The target is a MOSC domain-containing protein from an unclassified Nocardioides.

Target sequence: MPQFAFDIADVVDLGDDHEGITLIGPPIGTSGGLEIGDTLLVPTVEGDHTPCECVGFPLVDLGPERASWVRVSVGGVMLDEVLVGARATRQA

Starting nanobody: QVQLVETGGGLVQPGGSLRLSCTASGFTISTYAMTWYRQAPGKQRELVAVISSNGKYTNYTDSVRGRFTISRDNTKNMVYLQMNSLKPEDTAVYYCNVYASDSWGQGTQVTVSS

Backbone model:
Amino acid sequence: MPQFAFDIADVVDLGDDHEGITLIGPPIGTSGGLEIGDTLLVPTVEGDHTPCECVGFPLVDLGPERASWVRVSVGGVMLDEVLVGARATRQA
Amino acid sequence: QVQLVETGGGLVQPGGSLRLSCTASGFTISTYAMTWYRQAPGKQRELVAVISSNGKYTNYTDSVRGRFTISRDNTKNMVYLQMNSLKPEDTAVYYCNVYASDSWGQGTQVTVSS
């Protein structure tokens, strides 16, 4: 399967009825894609990776420069645990 | 050769409707979430709508929610965007793609003008 990855530029909690936390960042130029139910390996501030389930694609407004950026909600990790600036990858 | 071809664009008056189609060839869409993007003159491409592989999860940007409907027909390898209550702000080239892919077709022009 094609590898999917993106560099995490921001992490937000959309609150309300949104499941999980939302990872935001520019996609890496490898084809393939991301689907609900995929496992992302999310880098953490502890230095490891946590497997997280993709549970949603919130289409939040990020401004014109970032209109095509990834916006993916994941379960299984807390907002403060995510290492911003590091790369999340889809597990095969 | 993997290809996505967008059709169905045109010139329409405000308040009108269009239905865009996206035909995939060289791969099957049945296991992928699919998206529509648009790019207005002088702006970067933006996400408009997303649909999961089985069609049960959909989501939209706030500017189109309630007016646009994304759908798919996996047996025909096609994705659609039904666009209602069109506004001049919807004027753009519309592209379909696999979610978060950087491979692009030519798109289809939608122009909403009185």
């Amino acid at each position: 399967m094609p590898q999917f990855a993106f560099d995490i530029a921001d992490v937000v909690d959309l609150g309300d009825d949104h499941e999980g936390i939302t990872l935001i960042g520019p996609p890496i130029g490898t084809s393939g894609g991301l689907e609900i139910g995929d496992t992302l390996l999310v880098p953490t501030v502890e230095g490891d990776h946590t497997p997280c389930e993709c549970v949603g694609f919130p289409l939040v407004d990020l401004g014109p420069e970032r209109a095509s950026w990834v916006r993916v909600s994941v379960g299984g990790v807390m907002l403060d645990e995510v290492l911003v600036g590091a790369r999340a990858t889809r597990q095969a | 050769q993997v290809q996505l071809v967008e059709t169905g664009g045109g010139l329409v008056q405000p308040g009108g409707s269009l239905r865009l189609s996206c035909t995939a060839s060289g791969f099957t869409i049945s296991t992928y979430a699919m998206t529509w993007y648009r790019q207005a003159p002088g702006k970067q491409r933006e996400l408009v709508a997303v649909i999961s592989s089985n069609g049960k999860y959909t989501n939209y940007t706030d500017s189109v929610r309630g007016r646009f409907t994304i759908s798919r027909d996996n047996t025909k390898n096609m994705v659609y965007l039904q666009m209602n209550s069109l506004k001049p702000e919807d004027t753009a080239v519309y592209y379909c793609n696999v979610y978060a892919s950087d491979s692009w077709g030519q798109g289809t022009q939608v122009t909403v003008s009185s």

Nothing here has been measured: the structures and the effects on binding are all computed.

The first variant makes three binder changes: Tyr57Phe, Ala100Gly and Asp102Val. In CDR2, Tyr57 lies against target Ile36, Gly56 and Phe57 and hydrogen bonds to the backbone of the last. In CDR3, Ala100 meets target Phe4 and Asp102 meets target Gly29. The model suggests that these changes leave affinity about where it was. The new phenylalanine still touches target Ile36 and Phe57 but lacks the hydrogen bond, Gly100 makes little contact, and Val102 rests on target Pro27, Ile28 and Gly29. Gains and losses may cancel. The starting sequence remains the working design.

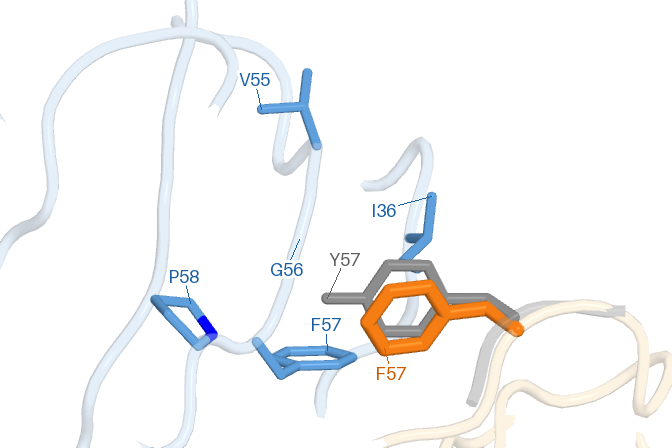
Tyr57Phe beside target Ile36, Gly56 and Phe57, with the old side chain gray, the new one orange and target residues blue. In every panel, a dashed line is a polar contact in that particular model; a bond that most other predictions lack is treated as absent in the text.

Ser53Tyr changes a CDR2 residue that has a backbone hydrogen bond to target Glu35. Following this change, predicted binding is sharply reduced. The model cannot place the binder reliably, so there are no new contacts to read, but a large ring may simply not fit beside that glutamate.

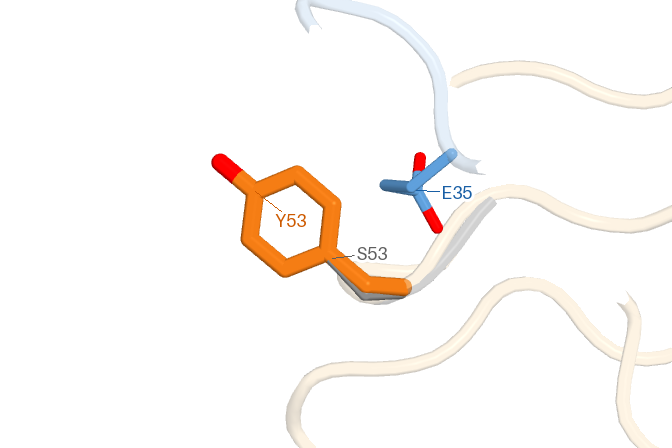
Ser53Tyr overlaid on the earlier pose, next to target Glu35.

Next come Val50Ala, Asn59Phe and Ala100Gly. Val50 in CDR2 contacts target Phe57 and Leu59, while Asn59 hydrogen bonds to the backbone of the former and touches the latter. Ala100 sits on target Phe4. This variant probably binds much less strongly, and its binding mode is uncertain. Trimming the valine could uncover a hydrophobic patch and the phenylalanine could crowd it, though neither effect is isolated.

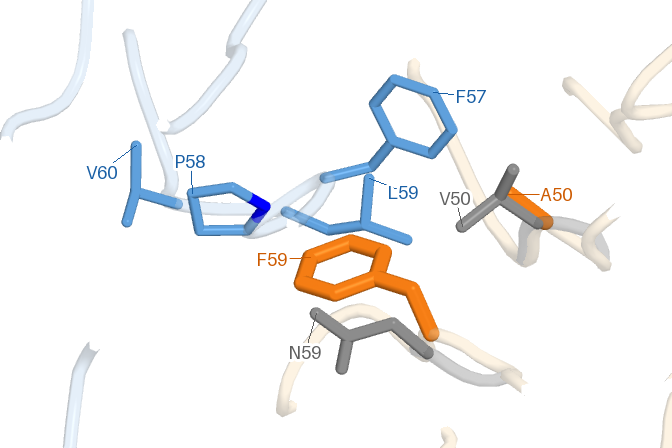
Asn59Phe and Val50Ala on the earlier pose, near target Phe57, Pro58 and Leu59.

Tyr99Trp enlarges a CDR3 residue that leans on target Phe57 and hydrogen bonds to the backbone of target Arg71. Relative to the working design, it probably binds far worse, and no dependable complex emerges. Tryptophan is aromatic too, but it is wider and has no hydroxyl, so the site may need tyrosine's particular shape and polar tip.

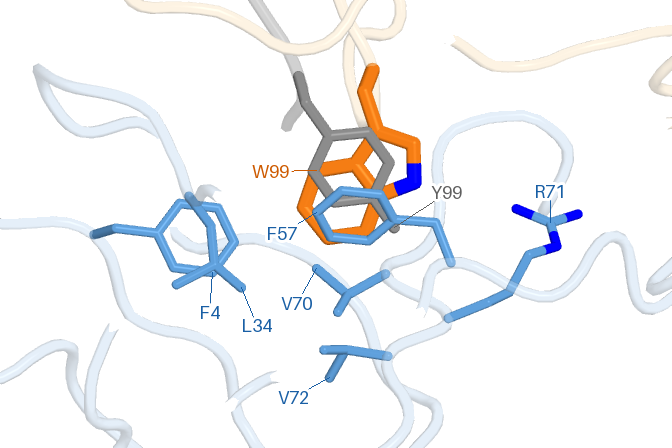
Tyr99Trp among target Phe4, Leu34, Phe57 and Arg71.

Tyr99Thr puts a small residue in place of the same tyrosine, between target Phe57 and Arg71. With it applied, binding is expected to be greatly reduced, again without a trustworthy structure. Threonine has a hydroxyl but presumably cannot reach as far or fill the space. Together, the two substitutions suggest that both the ring and the placement of the hydroxyl matter.

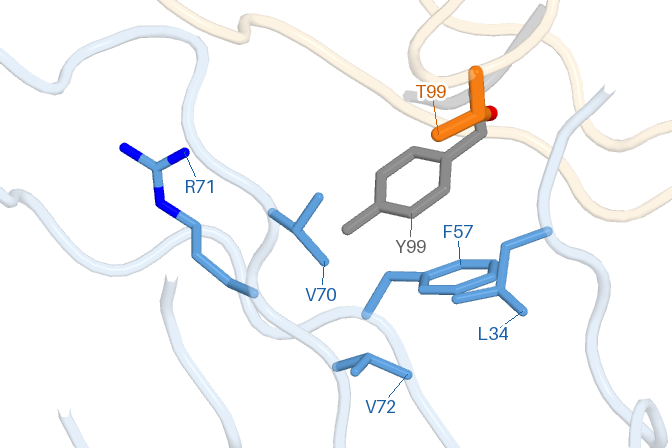
Tyr99Thr on the earlier pose, with target Leu34, Phe57 and Arg71.

Tyr32Val and Asn59Ala replace a CDR1 tyrosine that only grazes target Glu35 and the asparagine that contacts target Phe57 and Leu59. Edited this way, the binder is predicted to bind more strongly, and the variant becomes the working design. Neither new side chain makes much contact, but binder Ala33 gains a backbone hydrogen bond with target Leu34, and Ser53 settles against target Glu35. Framework Leu47 trades contact with target Arg71 for target Ser68. The binder may be seating itself a little better, though neither change can take the credit alone.

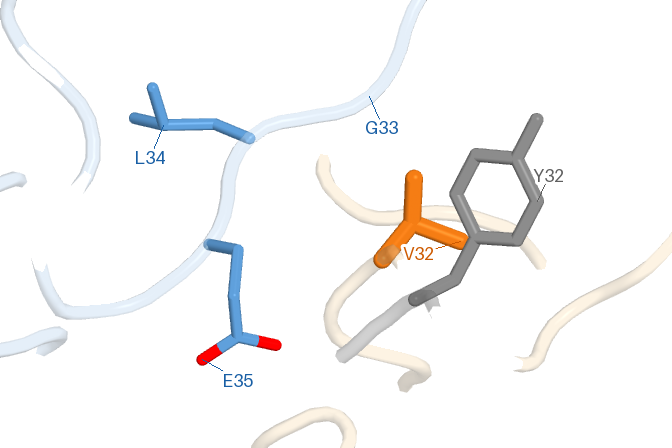
Tyr32Val beside target Gly33, Leu34 and Glu35.

Ala100Gly now appears alone, removing the methyl group of the residue that touches target Phe4. The model suggests that this leaves affinity higher than before, and the change is kept. Gly100 only brushes target Phe4, Gly29 and Thr30, and some packing is lost elsewhere, so the contacts do not explain the gain. Glycine may let CDR3 adopt a backbone shape that alanine disfavors.

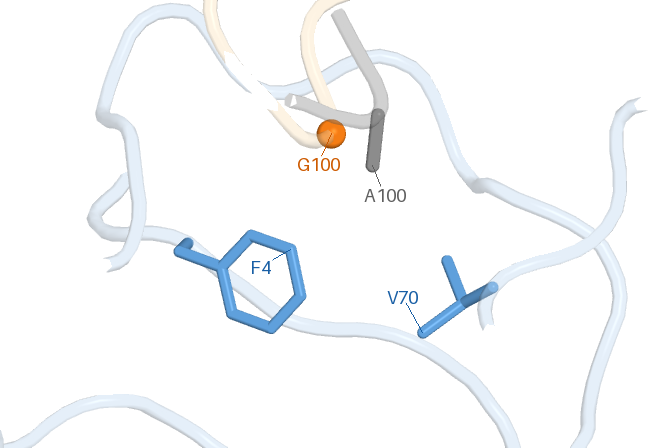
Ala100Gly with target Phe4 and Val70.

Val32Leu and Ser52Gly alter two residues at the fringe of the interface: Val32 skims target Leu34 and Glu35, and Ser52 in CDR2 skims target Glu35 and Ile36. Following these changes, computed binding is reduced, so both are dropped. Each new residue retains just a faint contact with target Glu35. A looser CDR2 or a poorly fitting leucine could be responsible, but the contacts say little.

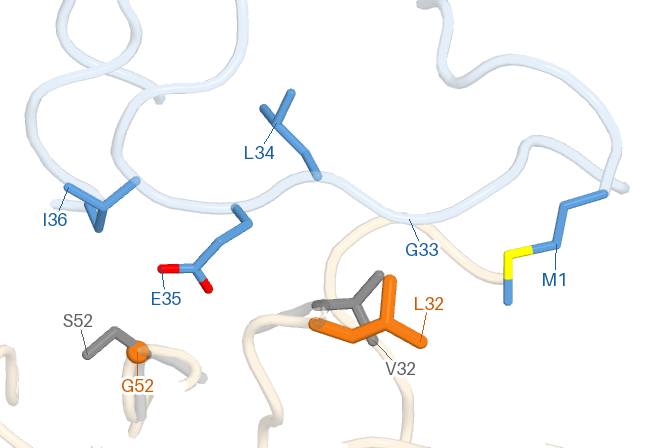
Val32Leu and Ser52Gly near target Leu34, Glu35 and Ile36.

Another variant combines Tyr57Lys, Tyr99Ser and Ser101Pro. Both tyrosines contact target Phe57 and hydrogen bond to target backbone, whereas Ser101 in CDR3 hardly reaches target Thr30. The variant probably binds much less strongly, and the model finds no convincing placement. Losing both rings is a plausible cause, in line with the other changes at binder position 99, and proline could also constrain the loop.

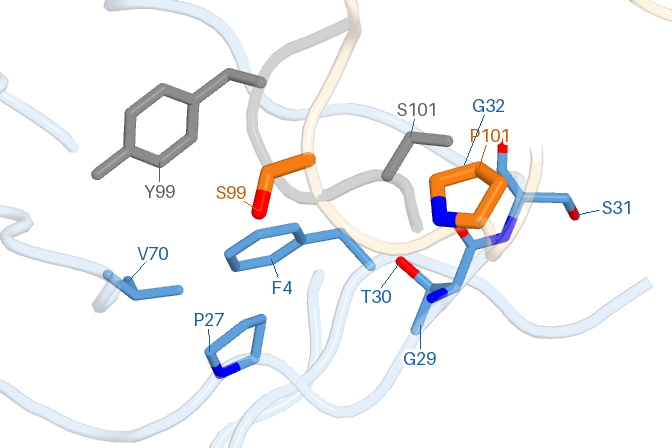
Tyr99Ser and Ser101Pro on the earlier pose, near target Phe4, Thr30, Ser31 and Val70.

Val32Leu is then paired with Ala33Arg in CDR1. Val32 makes only light contact, while Ala33 hydrogen bonds through its backbone to target Leu34 and Glu35 and touches target Phe57. Relative to the working design, this pair probably binds far worse, with no reliable geometry. Where two backbones run so close, there is likely no room for arginine, although the leucine may contribute too.

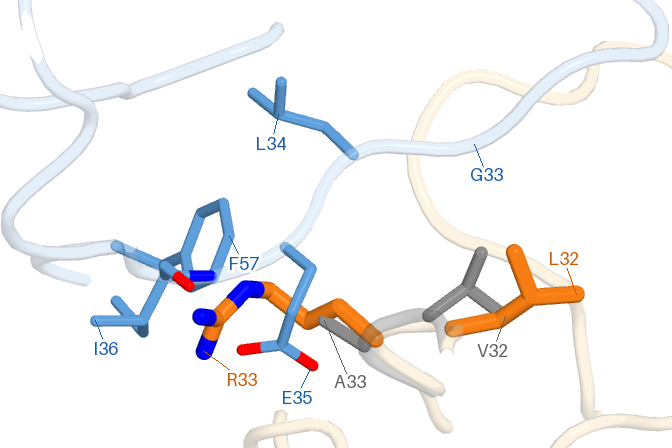
Ala33Arg and Val32Leu on the earlier pose, beside target Leu34, Glu35 and Phe57.

Thr31Tyr and Ser53Thr both lie near target Glu35. Thr31 in CDR1 scarcely meets it, while Ser53 now presses against it and hydrogen bonds to it. With both applied, binding is expected to fall steeply, and the complex cannot be modelled with confidence. Given the Ser53Tyr result, even an extra methyl may crowd this spot, but the new tyrosine could equally be at fault.

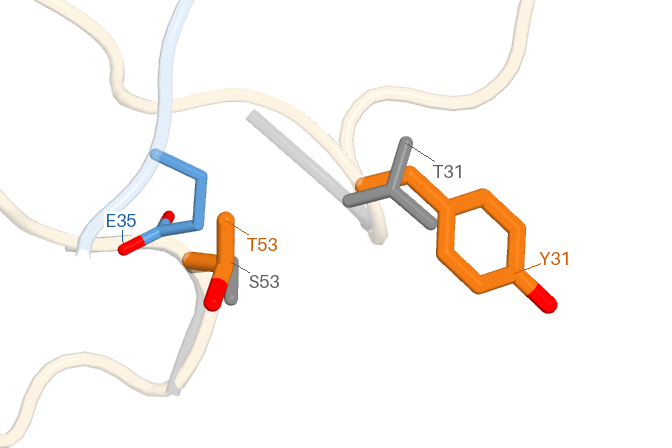
Ser53Thr and Thr31Tyr on the earlier pose, around target Glu35.

Ser101Tyr replaces the CDR3 serine that lightly touches target Thr30. With this change, the binder is predicted to hold the target more strongly, and it joins the working design. Tyr101 lies against target Ser31, and framework Arg45 picks up a backbone hydrogen bond with target Ser68. The ring likely covers surface that serine is too short to reach.

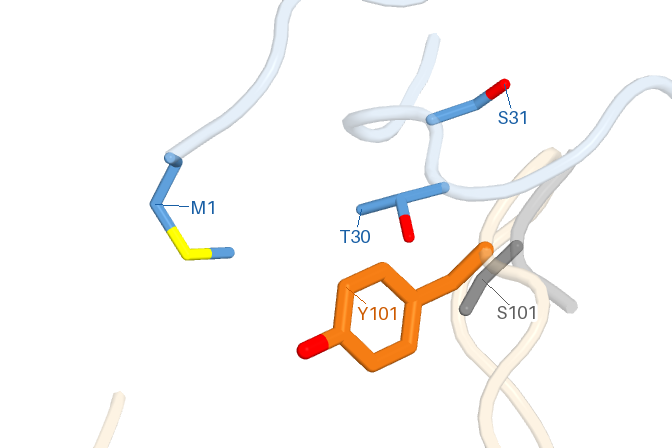
Ser101Tyr with target Met1, Thr30 and Ser31.

Thr31Asp and Asp102Gly change the threonine at the edge of target Glu35 and the aspartate resting on target Gly29. The model suggests that affinity stays about the same, so the pair is not kept. Asp31 remains peripheral. Gly102 and Gly100 form backbone hydrogen bonds with target Thr30, but Tyr99 loses its backbone bond with target Leu34, which may amount to an even trade.

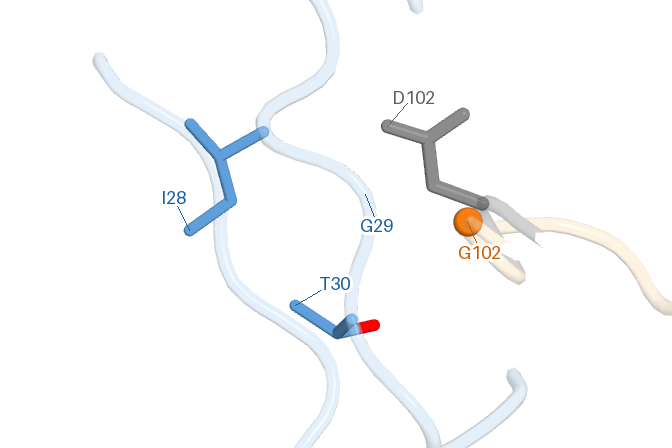
Asp102Gly beside target Ile28, Gly29 and Thr30.

Asp102Gly returns with Val32Tyr and Asn54Asp. Beforehand, Asp102 touches target Gly29, Val32 grazes target Glu35, and Asn54 in CDR2 has no consistent partner. Following these changes, predicted binding is enhanced, and all three are carried forward. Gly102 now makes a backbone hydrogen bond with target Ser31. The restored Tyr32 and binder Val98 both contact target Met1 and Gly33, and binder Phe27 joins them on the methionine. Asp54 only brushes target Glu35. The hydrophobic cluster and the backbone pairing could both help. Tyrosine's return also cautions against crediting the earlier gain to its removal.

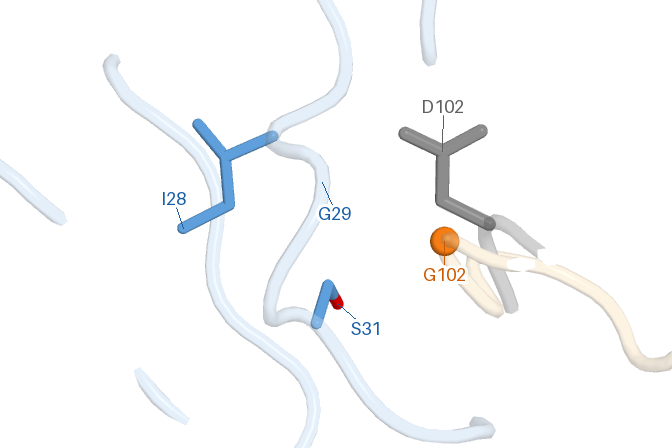
Asp102Gly beside target Ile28, Gly29 and Ser31.

Thr31Asp by itself adds a negative charge where threonine makes glancing contact with target Glu35. This variant probably binds about as strongly, and the working design keeps threonine. The aspartate is just as marginal, and is presumably exposed enough to solvent that its charge matters little.

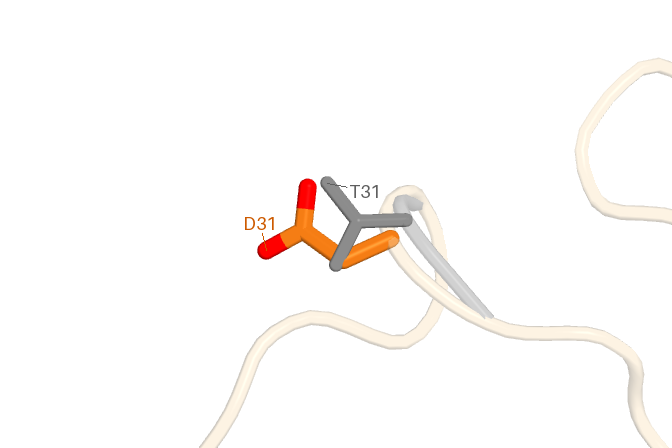
Thr31Asp, with no target residue close enough to draw.

Phe27Asp and Tyr57Asp swap two aromatic residues for acids. Phe27 in CDR1 touches target Met1, and Tyr57 covers target Ile36, Gly56 and Phe57. Relative to the working design, the variant probably binds far worse. Asp27 has no stable contact, and Asp57 keeps only target Ile36, losing the hydrogen bond. Tyr101 also loses its backbone bond with target Gly32. Short, charged side chains are costly to bury and likely suit these nonpolar surfaces poorly.

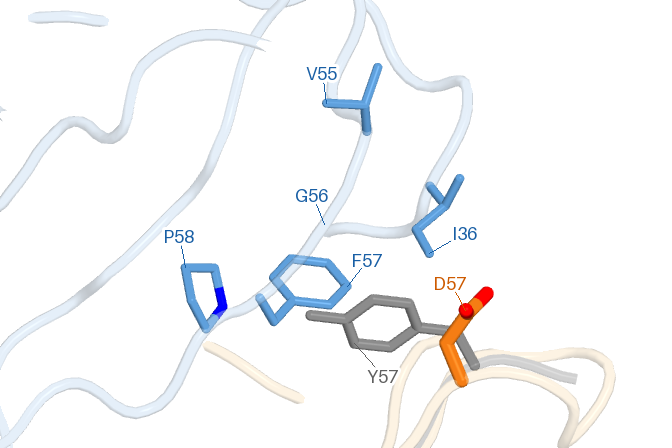
Tyr57Asp with target Ile36, Gly56 and Phe57.

Ser52Gln, Tyr57Ile and Gly100Asn replace the serine that skims target Glu35 and Ile36, the tyrosine on target Phe57, and the glycine whose backbone now hydrogen bonds to target Ser31. With these applied, binding is expected to be much weaker, and the binder's position is too uncertain to read contacts. Isoleucine cannot supply tyrosine's hydrogen bond, and asparagine may undo the freedom that glycine gives CDR3, but the effects cannot be separated.

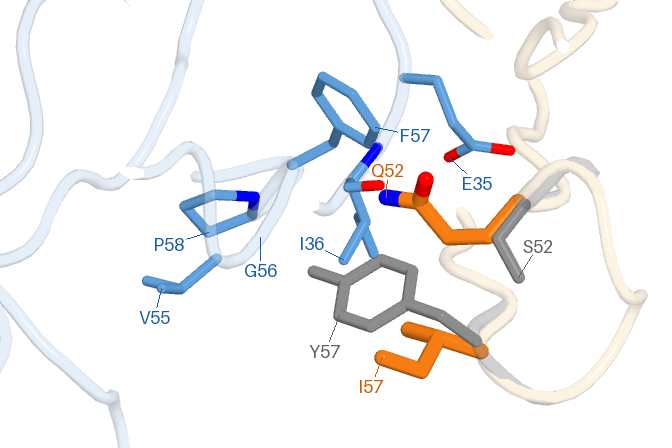
Tyr57Ile and Ser52Gln on the earlier pose, near target Glu35, Ile36 and Phe57.

The best design overall carries Asn54Asp, Asn59Ala, Ala100Gly, Ser101Tyr and Asp102Gly, with position 32 back at tyrosine. It is predicted to bind far better than the starting nanobody, and its interface is modelled with confidence.

Final sequence: QVQLVETGGGLVQPGGSLRLSCTASGFTISTYAMTWYRQAPGKQRELVAVISSDGKYTAYTDSVRGRFTISRDNTKNMVYLQMNSLKPEDTAVYYCNVYGYGSWGQGTQVTVSS

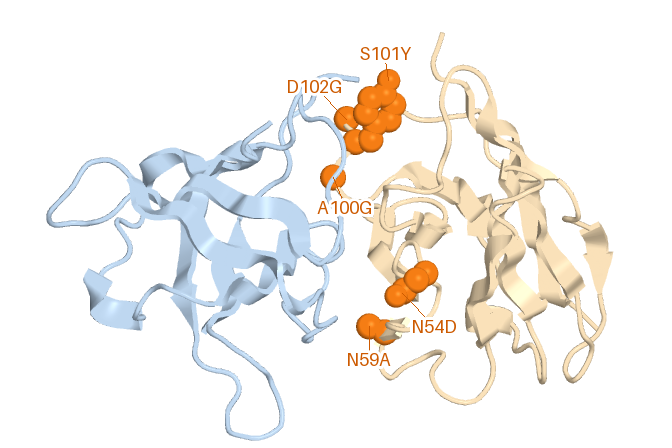
The final complex, with the target pale blue, the binder pale orange and side chains that differ from the start as orange spheres.

For this target, the predictions favor tyrosines at binder positions 57 and 99, each laying a ring against target Phe57 and hydrogen bonding to target backbone. Beside them, binder Leu47, Val50, Ala59 and Thr61 cover target Leu59, while framework residues 44 to 47 run along the target loop from Glu65 to Ser68. Near target Leu34 and Glu35, the preference appears to be for small residues, binder Ala33 and Ser53, that let the backbone approach closely.

In CDR3, the predictions favor Gly100, Tyr101 and Gly102, an aromatic residue between two flexible ones, whose backbone bonds to target Ser31 and Gly32. Only the first two are supported by single changes. Nonpolar and aromatic binder residues, including Phe27, Tyr32, Val98 and Tyr101, gather around target Met1, and binder position 31 tolerates aspartate. The modelled results argue against replacing Tyr99 or putting a bulky residue at position 53. Less directly, since those changes come in combinations, they also argue against bulk at position 33 and charge at positions 27 and 57.